Fitting a minibinder to an ESAT-6-like protein

This site posed a mixed chemical problem: its helices displayed leucines, valines and aromatic rings among polar and charged groups, so a binder had to cover greasy surface without stranding hydrogen-bonding partners. The target was an ESAT-6-like protein from Actinomycetes, and the binder was an 87-residue helical miniprotein.

Target sequence: MSRFQVDSGAVEGASAAVAGSAGAISTEVDAMMRHLLDLQSTWQGAASTSFQGVVAQWRSTQEQVRTSLESIGQALASTGRTYEAAEADAVRVFSR

Starting binder: MSKEEKRAKLIAEVFKDQKKLFKHFVKIVEKNPELAEVLVDQAEQSYEMLKEIKEEFEEELEEEGEDVDDEELEKLLKKLKKLKKKR

The predicted pose of the binder on its target:
Amino acid sequence: MSRFQVDSGAVEGASAAVAGSAGAISTEVDAMMRHLLDLQSTWQGAASTSFQGVVAQWRSTQEQVRTSLESIGQALASTGRTYEAAEADAVRVFSR
Amino acid sequence: MSKEEKRAKLIAEVFKDQKKLFKHFVKIVEKNPELAEVLVDQAEQSYEMLKEIKEEFEEELEEEGEDVDDEELEKLLKKLKKLKKKR
């Protein structure tokens, strides 16, 4: 009857992996942004202005990626907590 | 170090940064196919940006001996596009 066994550790592990990837991406985005800004400073005139627009668009897309990863990580973490609560309730019933 | 040498090294660093990002994108899409659209779109935009930079400074990169390894970037982008199609 109470074999609704959910591997909450696997769900939490997937959530941690997504969070870790989001962190790694954030770190690399910051590094790349710094290098792009330094590179932009070596250009002059209209070419610099056009490049500035490309960098701004790139940055905006990176923020969308980061936000999407954060949303998925939060959804996975919430699912894990839900499974843990259900598992704890089952244990209490059996412990009686 | 000359201005041209510093710029060539910065370009190489930007390519290296992008390669690391693409590797992370591959891992994420393999486990989270719903993100493929956003990540492939970003990857394509970044690749086009880097291609324009390489073309603009191709002679400078060659003279300064900087190899940006854009072949690996292209390979990673193709892999991301293939993963997106599996959705």
């Amino acid at each position: 009857m109470s074999r609704f066994q959910v591997d909450s550790g696997a769900v939490e592990g997937a959530s941690a992996a997504v969070a870790g990837s989001a962190g790694a991406i954030s770190t690399e985005v910051d590094a790349m942004m710094r290098h792009l800004l330094d590179l932009q400073s070596t250009w002059q005139g209209a070419a610099s202005t056009s490049f500035q627009g490309v960098v701004a668009q790139w940055r905006s897309t990176q923020e969308q990626v980061r936000t999407s990863l954060e949303s998925i990580g939060q959804a996975l973490a919430s699912t894990g907590r839900t499974y843990e609560a259900a598992e704890a309730d089952a244990v209490r019933v059996f412990s009686r | 170090m000359s201005k041209e040498e510093k710029r060539a090294k910065l370009i190489a660093e930007v390519f290296k940064d992008q390669k690391k990002l693409f590797k992370h994108f591959v891992k994420i899409v393999e486990k989270n196919p719903e993100l493929a659209e956003v990540l492939v779109d970003q990857a394509e935009q970044s690749y086009e940006m880097l291609k324009e930079i390489k073309e603009e400074f191709e002679e400078e990169l060659e003279e300064e001996g900087e190899d940006v390894d854009d072949e690996e970037l292209e390979k990673l982008l193709k892999k991301l596009k293939k993963l997106k199609k599996k959705r």

All structures and outcomes here were computed, with nothing measured at the bench. Each step mutated the running best, initially the starting binder. Residues belong to the binder unless labelled as the target's.

Step 1. K3->A brought no departure from the starting binder in predicted affinity. On helix 1, K3 had only grazed target T42 and Q44, and alanine made no lasting contact. The lysine apparently contributed little, and the mutation was dropped.

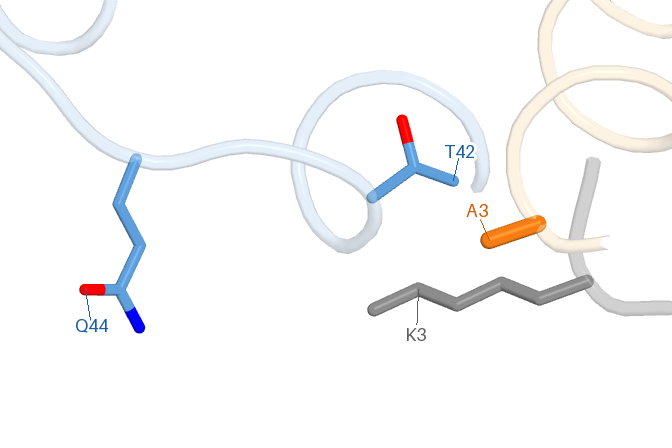
K3->A near target T42 and Q44, with the old side chain gray, the new one orange and target residues blue. Dashes in these pictures mark polar contacts in a single prediction; the description keeps to bonds found in a majority of the models.

Step 2. Q42->S was a predicted upgrade to binding. The helix 2 glutamine had rested against target T61, Q62 and V65, whereas serine hydrogen-bonded to target Q62, and nearby Q45 settled against target T61. A short polar side chain may have let the helices fit together better. This became the running best.

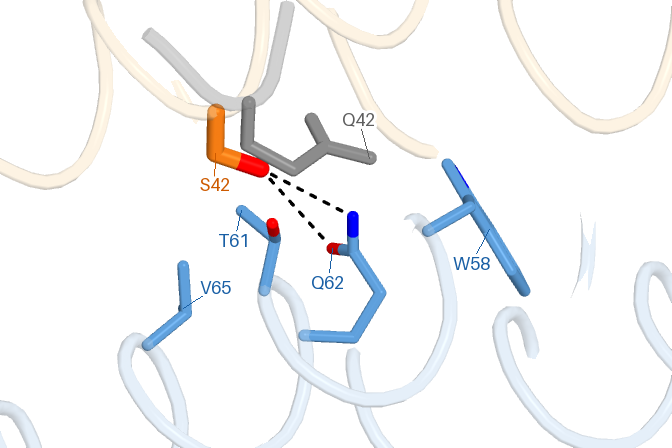
Q42->S with target W58, T61, Q62 and V65.

Step 3. The binder bearing I28->T, L35->H and Q45->R was predicted to engage the target less tightly. T28 loosened helix 1's contact with target S21, I25 and L69. On helix 2, H35 gained a hydrogen bond to target S68 but put a polar ring against target I72, while R45 lost the hydrogen bond to target T61. Any of these could have been costly, and none was kept.

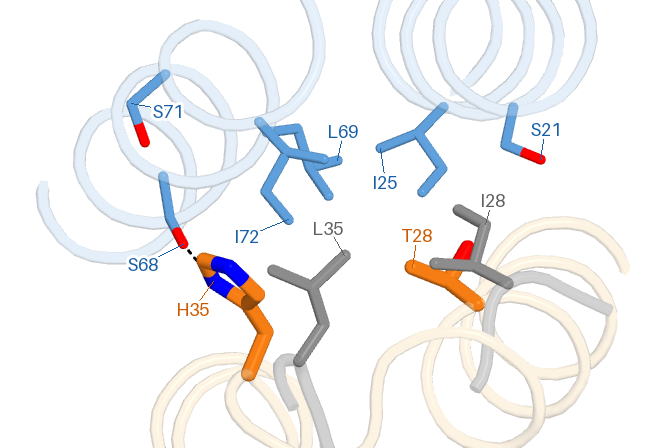
L35->H and I28->T with target S21, I25, S68, L69 and I72.

Step 4. With I28->A, Q45->E and L50->M, predicted binding moved upward. E45 kept the hydrogen bond to target T61 and added one to target Q57, as suits a carboxylate. A28 gave up most of isoleucine's contacts, and M50, like leucine, only brushed target M32. The new bond was a plausible but unisolated cause. All three were carried forward.

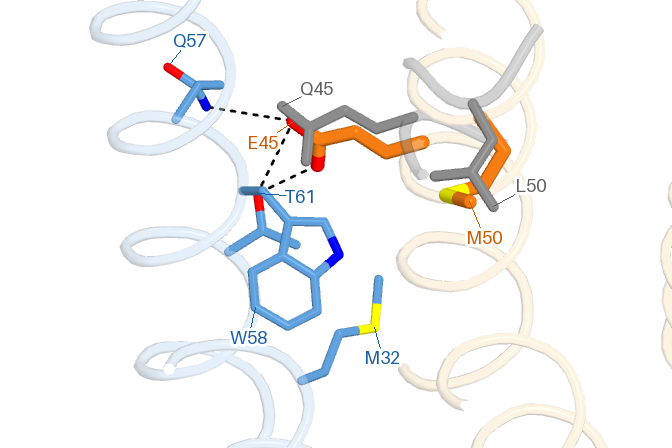
Q45->E and L50->M with target M32, Q57, W58 and T61.

Step 5. The I11->D, F25->W, M49->F form was predicted to grip just as tightly as the running best. On helix 1, D11 largely withdrew from target L39, and W25 still met target I25. On helix 2, F49 kept methionine's contacts with target V54 and W58 and reached target M32, L36 and V55. Gains and losses may have cancelled, and the set was dropped.

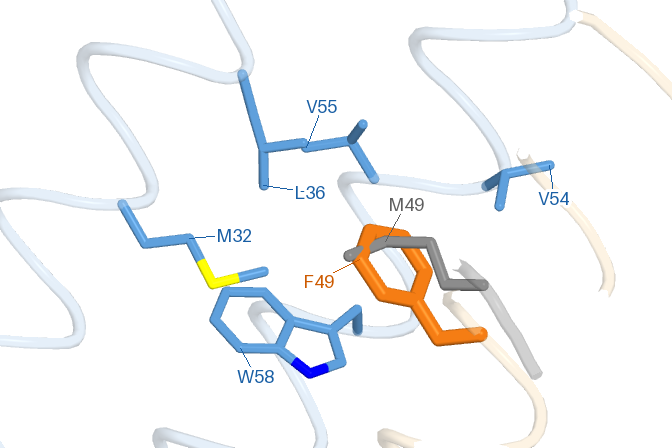
M49->F with target M32, L36, V54, V55 and W58.

Step 6. In the K20->Y, N32->K, F57->L variant, the modelled interaction was greatly weakened. Y20 still touched target E28 but lacked lysine's complementary charge. In the loop, K32 extended beyond target V18 to target A14 and L76, bringing charge to a nonpolar patch. L57 met target W43 without an aromatic ring. Each was a conceivable liability, and all were discarded.

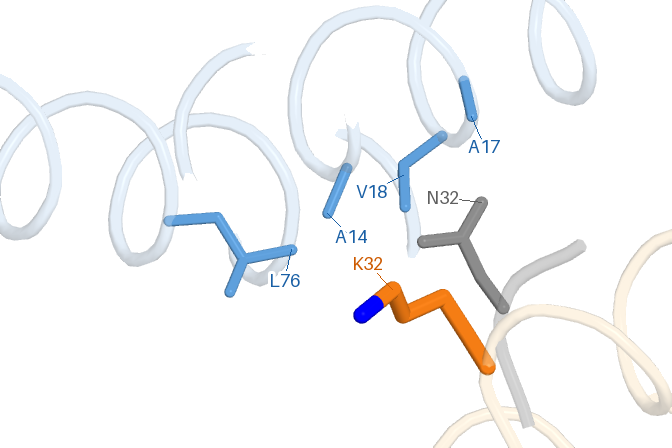
N32->K with target A14, A17, V18 and L76.

Step 7. A28->L, E45->Q and K81->R left predicted affinity about level. L28 restored contact with target S21 and L69, while Q45 kept the bond to target T61 and lost the one to target Q57. Position 81, on helix 3, stayed clear of the target. Extra packing may have offset the missing bond, and the running best stood.

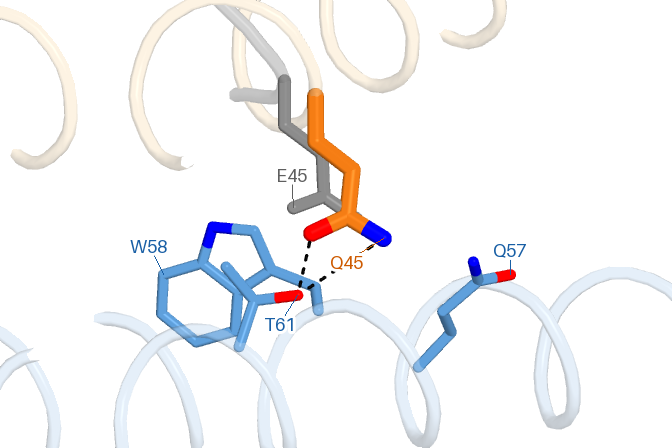
E45->Q with target Q57, W58 and T61.

Step 8. L10->V, Q18->F and L39->W amounted to a large predicted downgrade. On helix 1, V10 traded target D38 for target H35, and F18 lay against target M32 as glutamine had. On helix 2, W39 pressed against target I25, V65 and L69. Elsewhere, S42 lost its hydrogen bond and R7 its packing against target T42, suggesting that added bulk disturbed the fit. Nothing was kept.

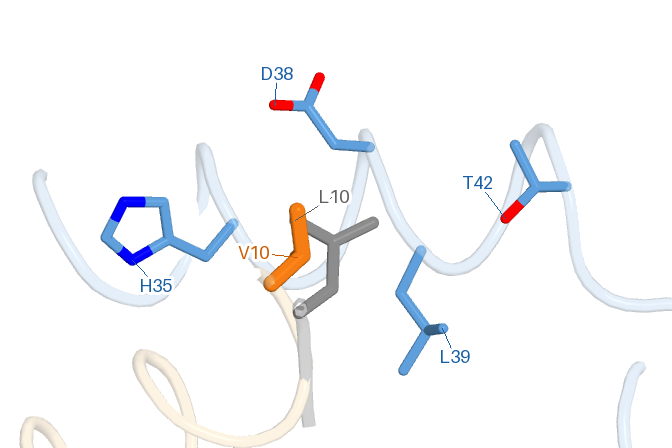
L10->V with target H35, D38, L39 and T42.

Step 9. The binder carrying E13->Y, A28->Y and N32->I was expected to engage far less tightly. Y13 still met target H35, Y28 leaned on target S21, and I32 added target A17 to its contact with target V18. These contacts did not explain the drop, and the mutations were set aside.

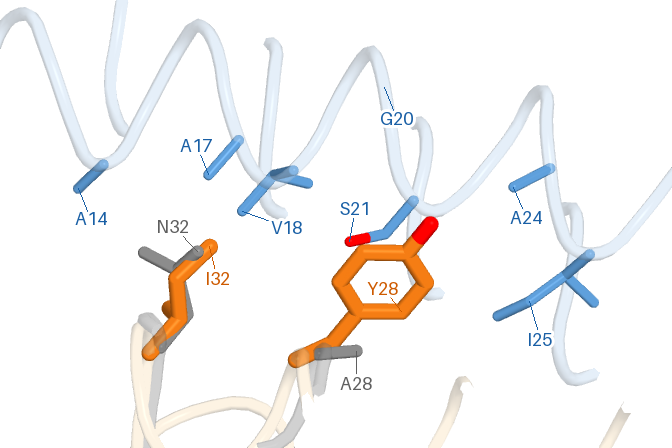
N32->I and A28->Y with target A17, V18, S21 and I25.

Step 10. For N32->D, M49->H and F57->Y, the predicted direction was downward. D32 drew away from target V18, and H49 exchanged target V54 for target Q57. Y57 gained a hydrogen bond to target W43 and contact with target F51, but R7 lost its bond to the target T42 backbone. Added polarity beside greasy residues may have outweighed the gains, and the running best held.

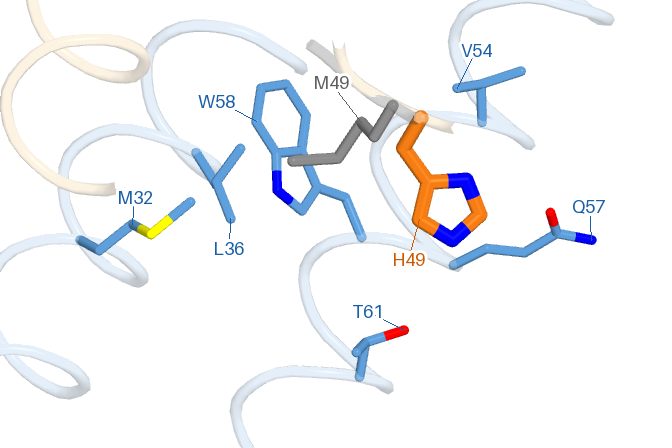
M49->H with target V54, Q57 and W58.

Step 11. The L10->M, E13->G, S42->T form had a much weaker predicted grip. M10 reached further, to target T42, but G13 abandoned target H35, and glycine also tends to destabilize helices. T42 touched target V65 instead of hydrogen-bonding to target Q62. The blame could not be divided, and all three were dropped.

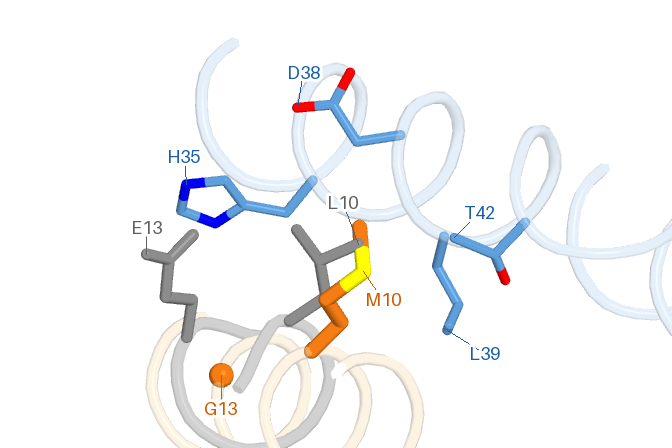
L10->M and E13->G with target H35, D38, L39 and T42.

Step 12. With R7->W, H24->D and S46->Y, the computed interaction was severely weakened. The variant could not be placed reliably, so its contacts were unknown. Previously, R7 had lain against target L39, T42 and W43 and bonded to the target T42 backbone, H24 had touched target A24, and S46 had bonded to target W58. Crowding by the rings, or repulsion between D24 and target E28, was possible. None was retained.

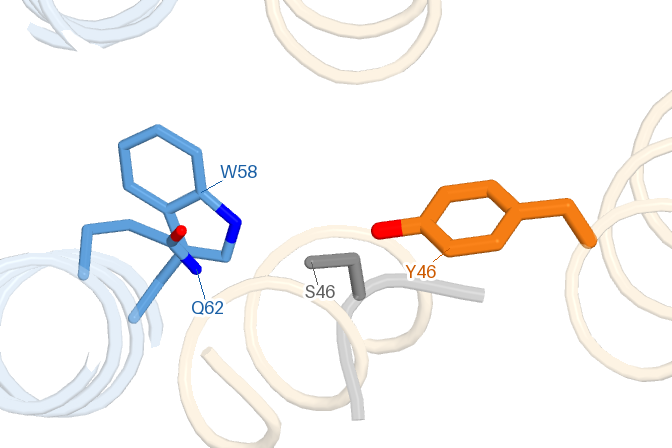
S46->Y near target W58 and Q62, with the variant laid onto the earlier design's pose.

Step 13. L10->V, A28->Y and I53->Y produced a steep decline in predicted affinity. V10 added target H35, Y28 spread across target V18, S21, I25 and L69, and helix 2's Y53 reached target V54 as well as F51. However, the binder shifted, and R7, L35 and E45 each lost a contact. The tyrosines may have displaced it, though V10 also remained suspect. The set was discarded.

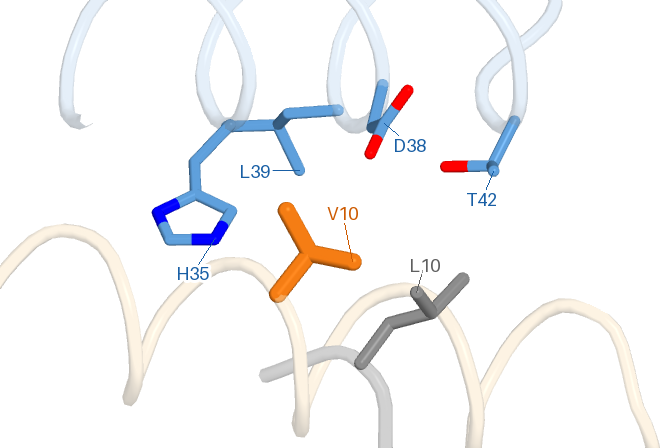
L10->V with target H35, D38, L39 and T42.

Step 14. H24->L with S46->T was an upgrade to modelled binding. Histidine had touched only target A24, while leucine also covered target I25 and E28. T46 preserved the hydrogen bond to target W58 and added packing against it. Modest nonpolar additions seemed to suit both spots, even though E45 lost its bond to target Q57. Both joined the running best.

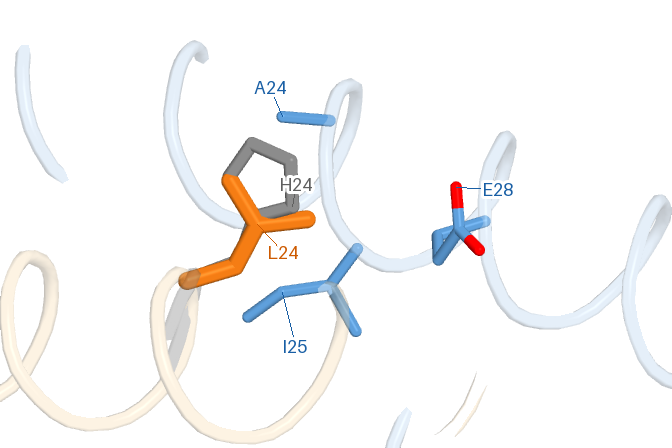
H24->L with target A24, I25 and E28.

Step 15. The binder bearing I11->V and M49->F was predicted to engage as tightly as the running best. V11 maintained contact with target L39, and F49 added target V55 to methionine's partners, target L36, V54 and W58. As in step 5, the ring brought no evident advantage, and neither mutation was kept.

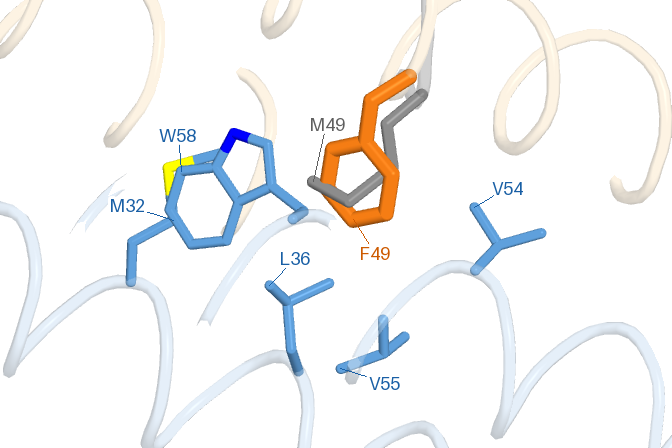
M49->F with target L36, V54, V55 and W58.

Step 16. For K3->M, L21->I and F25->Y, all on helix 1, predicted binding went up. M3 settled against target T42, which lysine had only skimmed. I21 added target M32 to its contacts with target E28 and V29, and Y25 stayed against target I25. Q18 also gained a hydrogen bond to target W58. The fit appeared closer, though no single mutation could be credited. All three were kept.

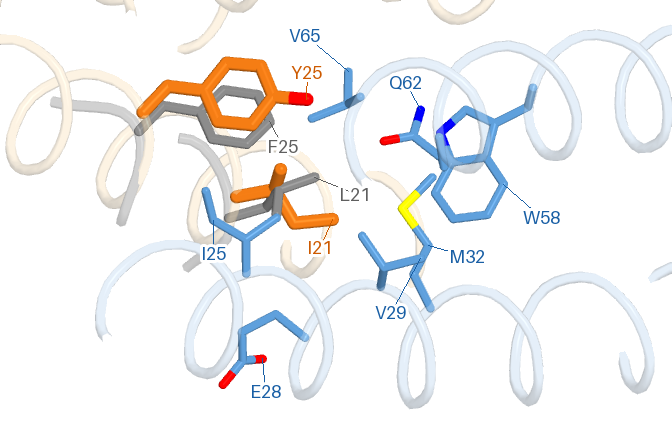
L21->I and F25->Y with target I25, E28, V29, M32 and W58.

The step 16 design was the overall best, with far stronger predicted binding than the start and a confidently modelled interface. It carried K3->M, L21->I, H24->L, F25->Y, I28->A, Q42->S, Q45->E, S46->T and L50->M.

Final binder: MSMEEKRAKLIAEVFKDQKKIFKLYVKAVEKNPELAEVLVDSAEETYEMMKEIKEEFEEELEEEGEDVDDEELEKLLKKLKKLKKKR

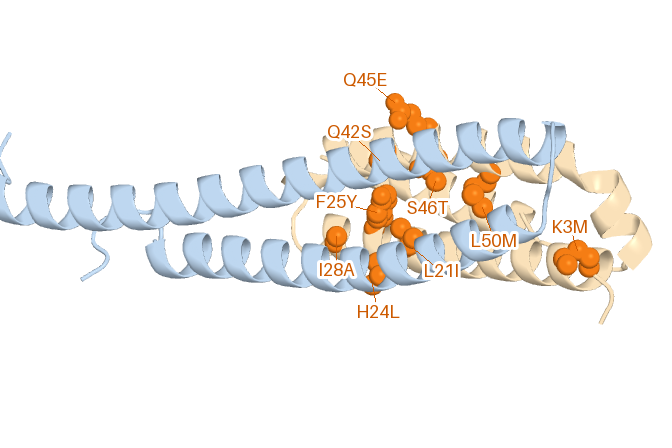
The final complex, with the target pale blue, the binder pale orange and side chains that differ from the start as orange spheres.

For this target, the predictions favored two helices bearing mostly medium-sized nonpolar side chains. On helix 1, L10, I11 and V14 covered the stretch from target H35 to L39, while I21, L24 and Y25 covered target A24 to M32. On helix 2, L35 met target L69 and I72, methionine or phenylalanine at 49 met target W58, I53 met target F51, and F57 met target W43.

The favored hydrogen bonds ran from R7 to the target T42 backbone, D17 to target H35, Q18 to target W58, and E45 to target T61. Small hydroxyl side chains were preferred at 42 and 46, although neither showed a steady contact in the final model. Serine at 42 was the only gain isolated to one mutation.

The predictions argued against large rings at 28, 39, 46 and 53, histidine at 35 or 49, and replacing R7, L10, E13, N32 or F57. Those warnings all came from combined mutations, so some may implicate harmless passengers. Across the series, touching more of the target did not reliably improve predicted binding.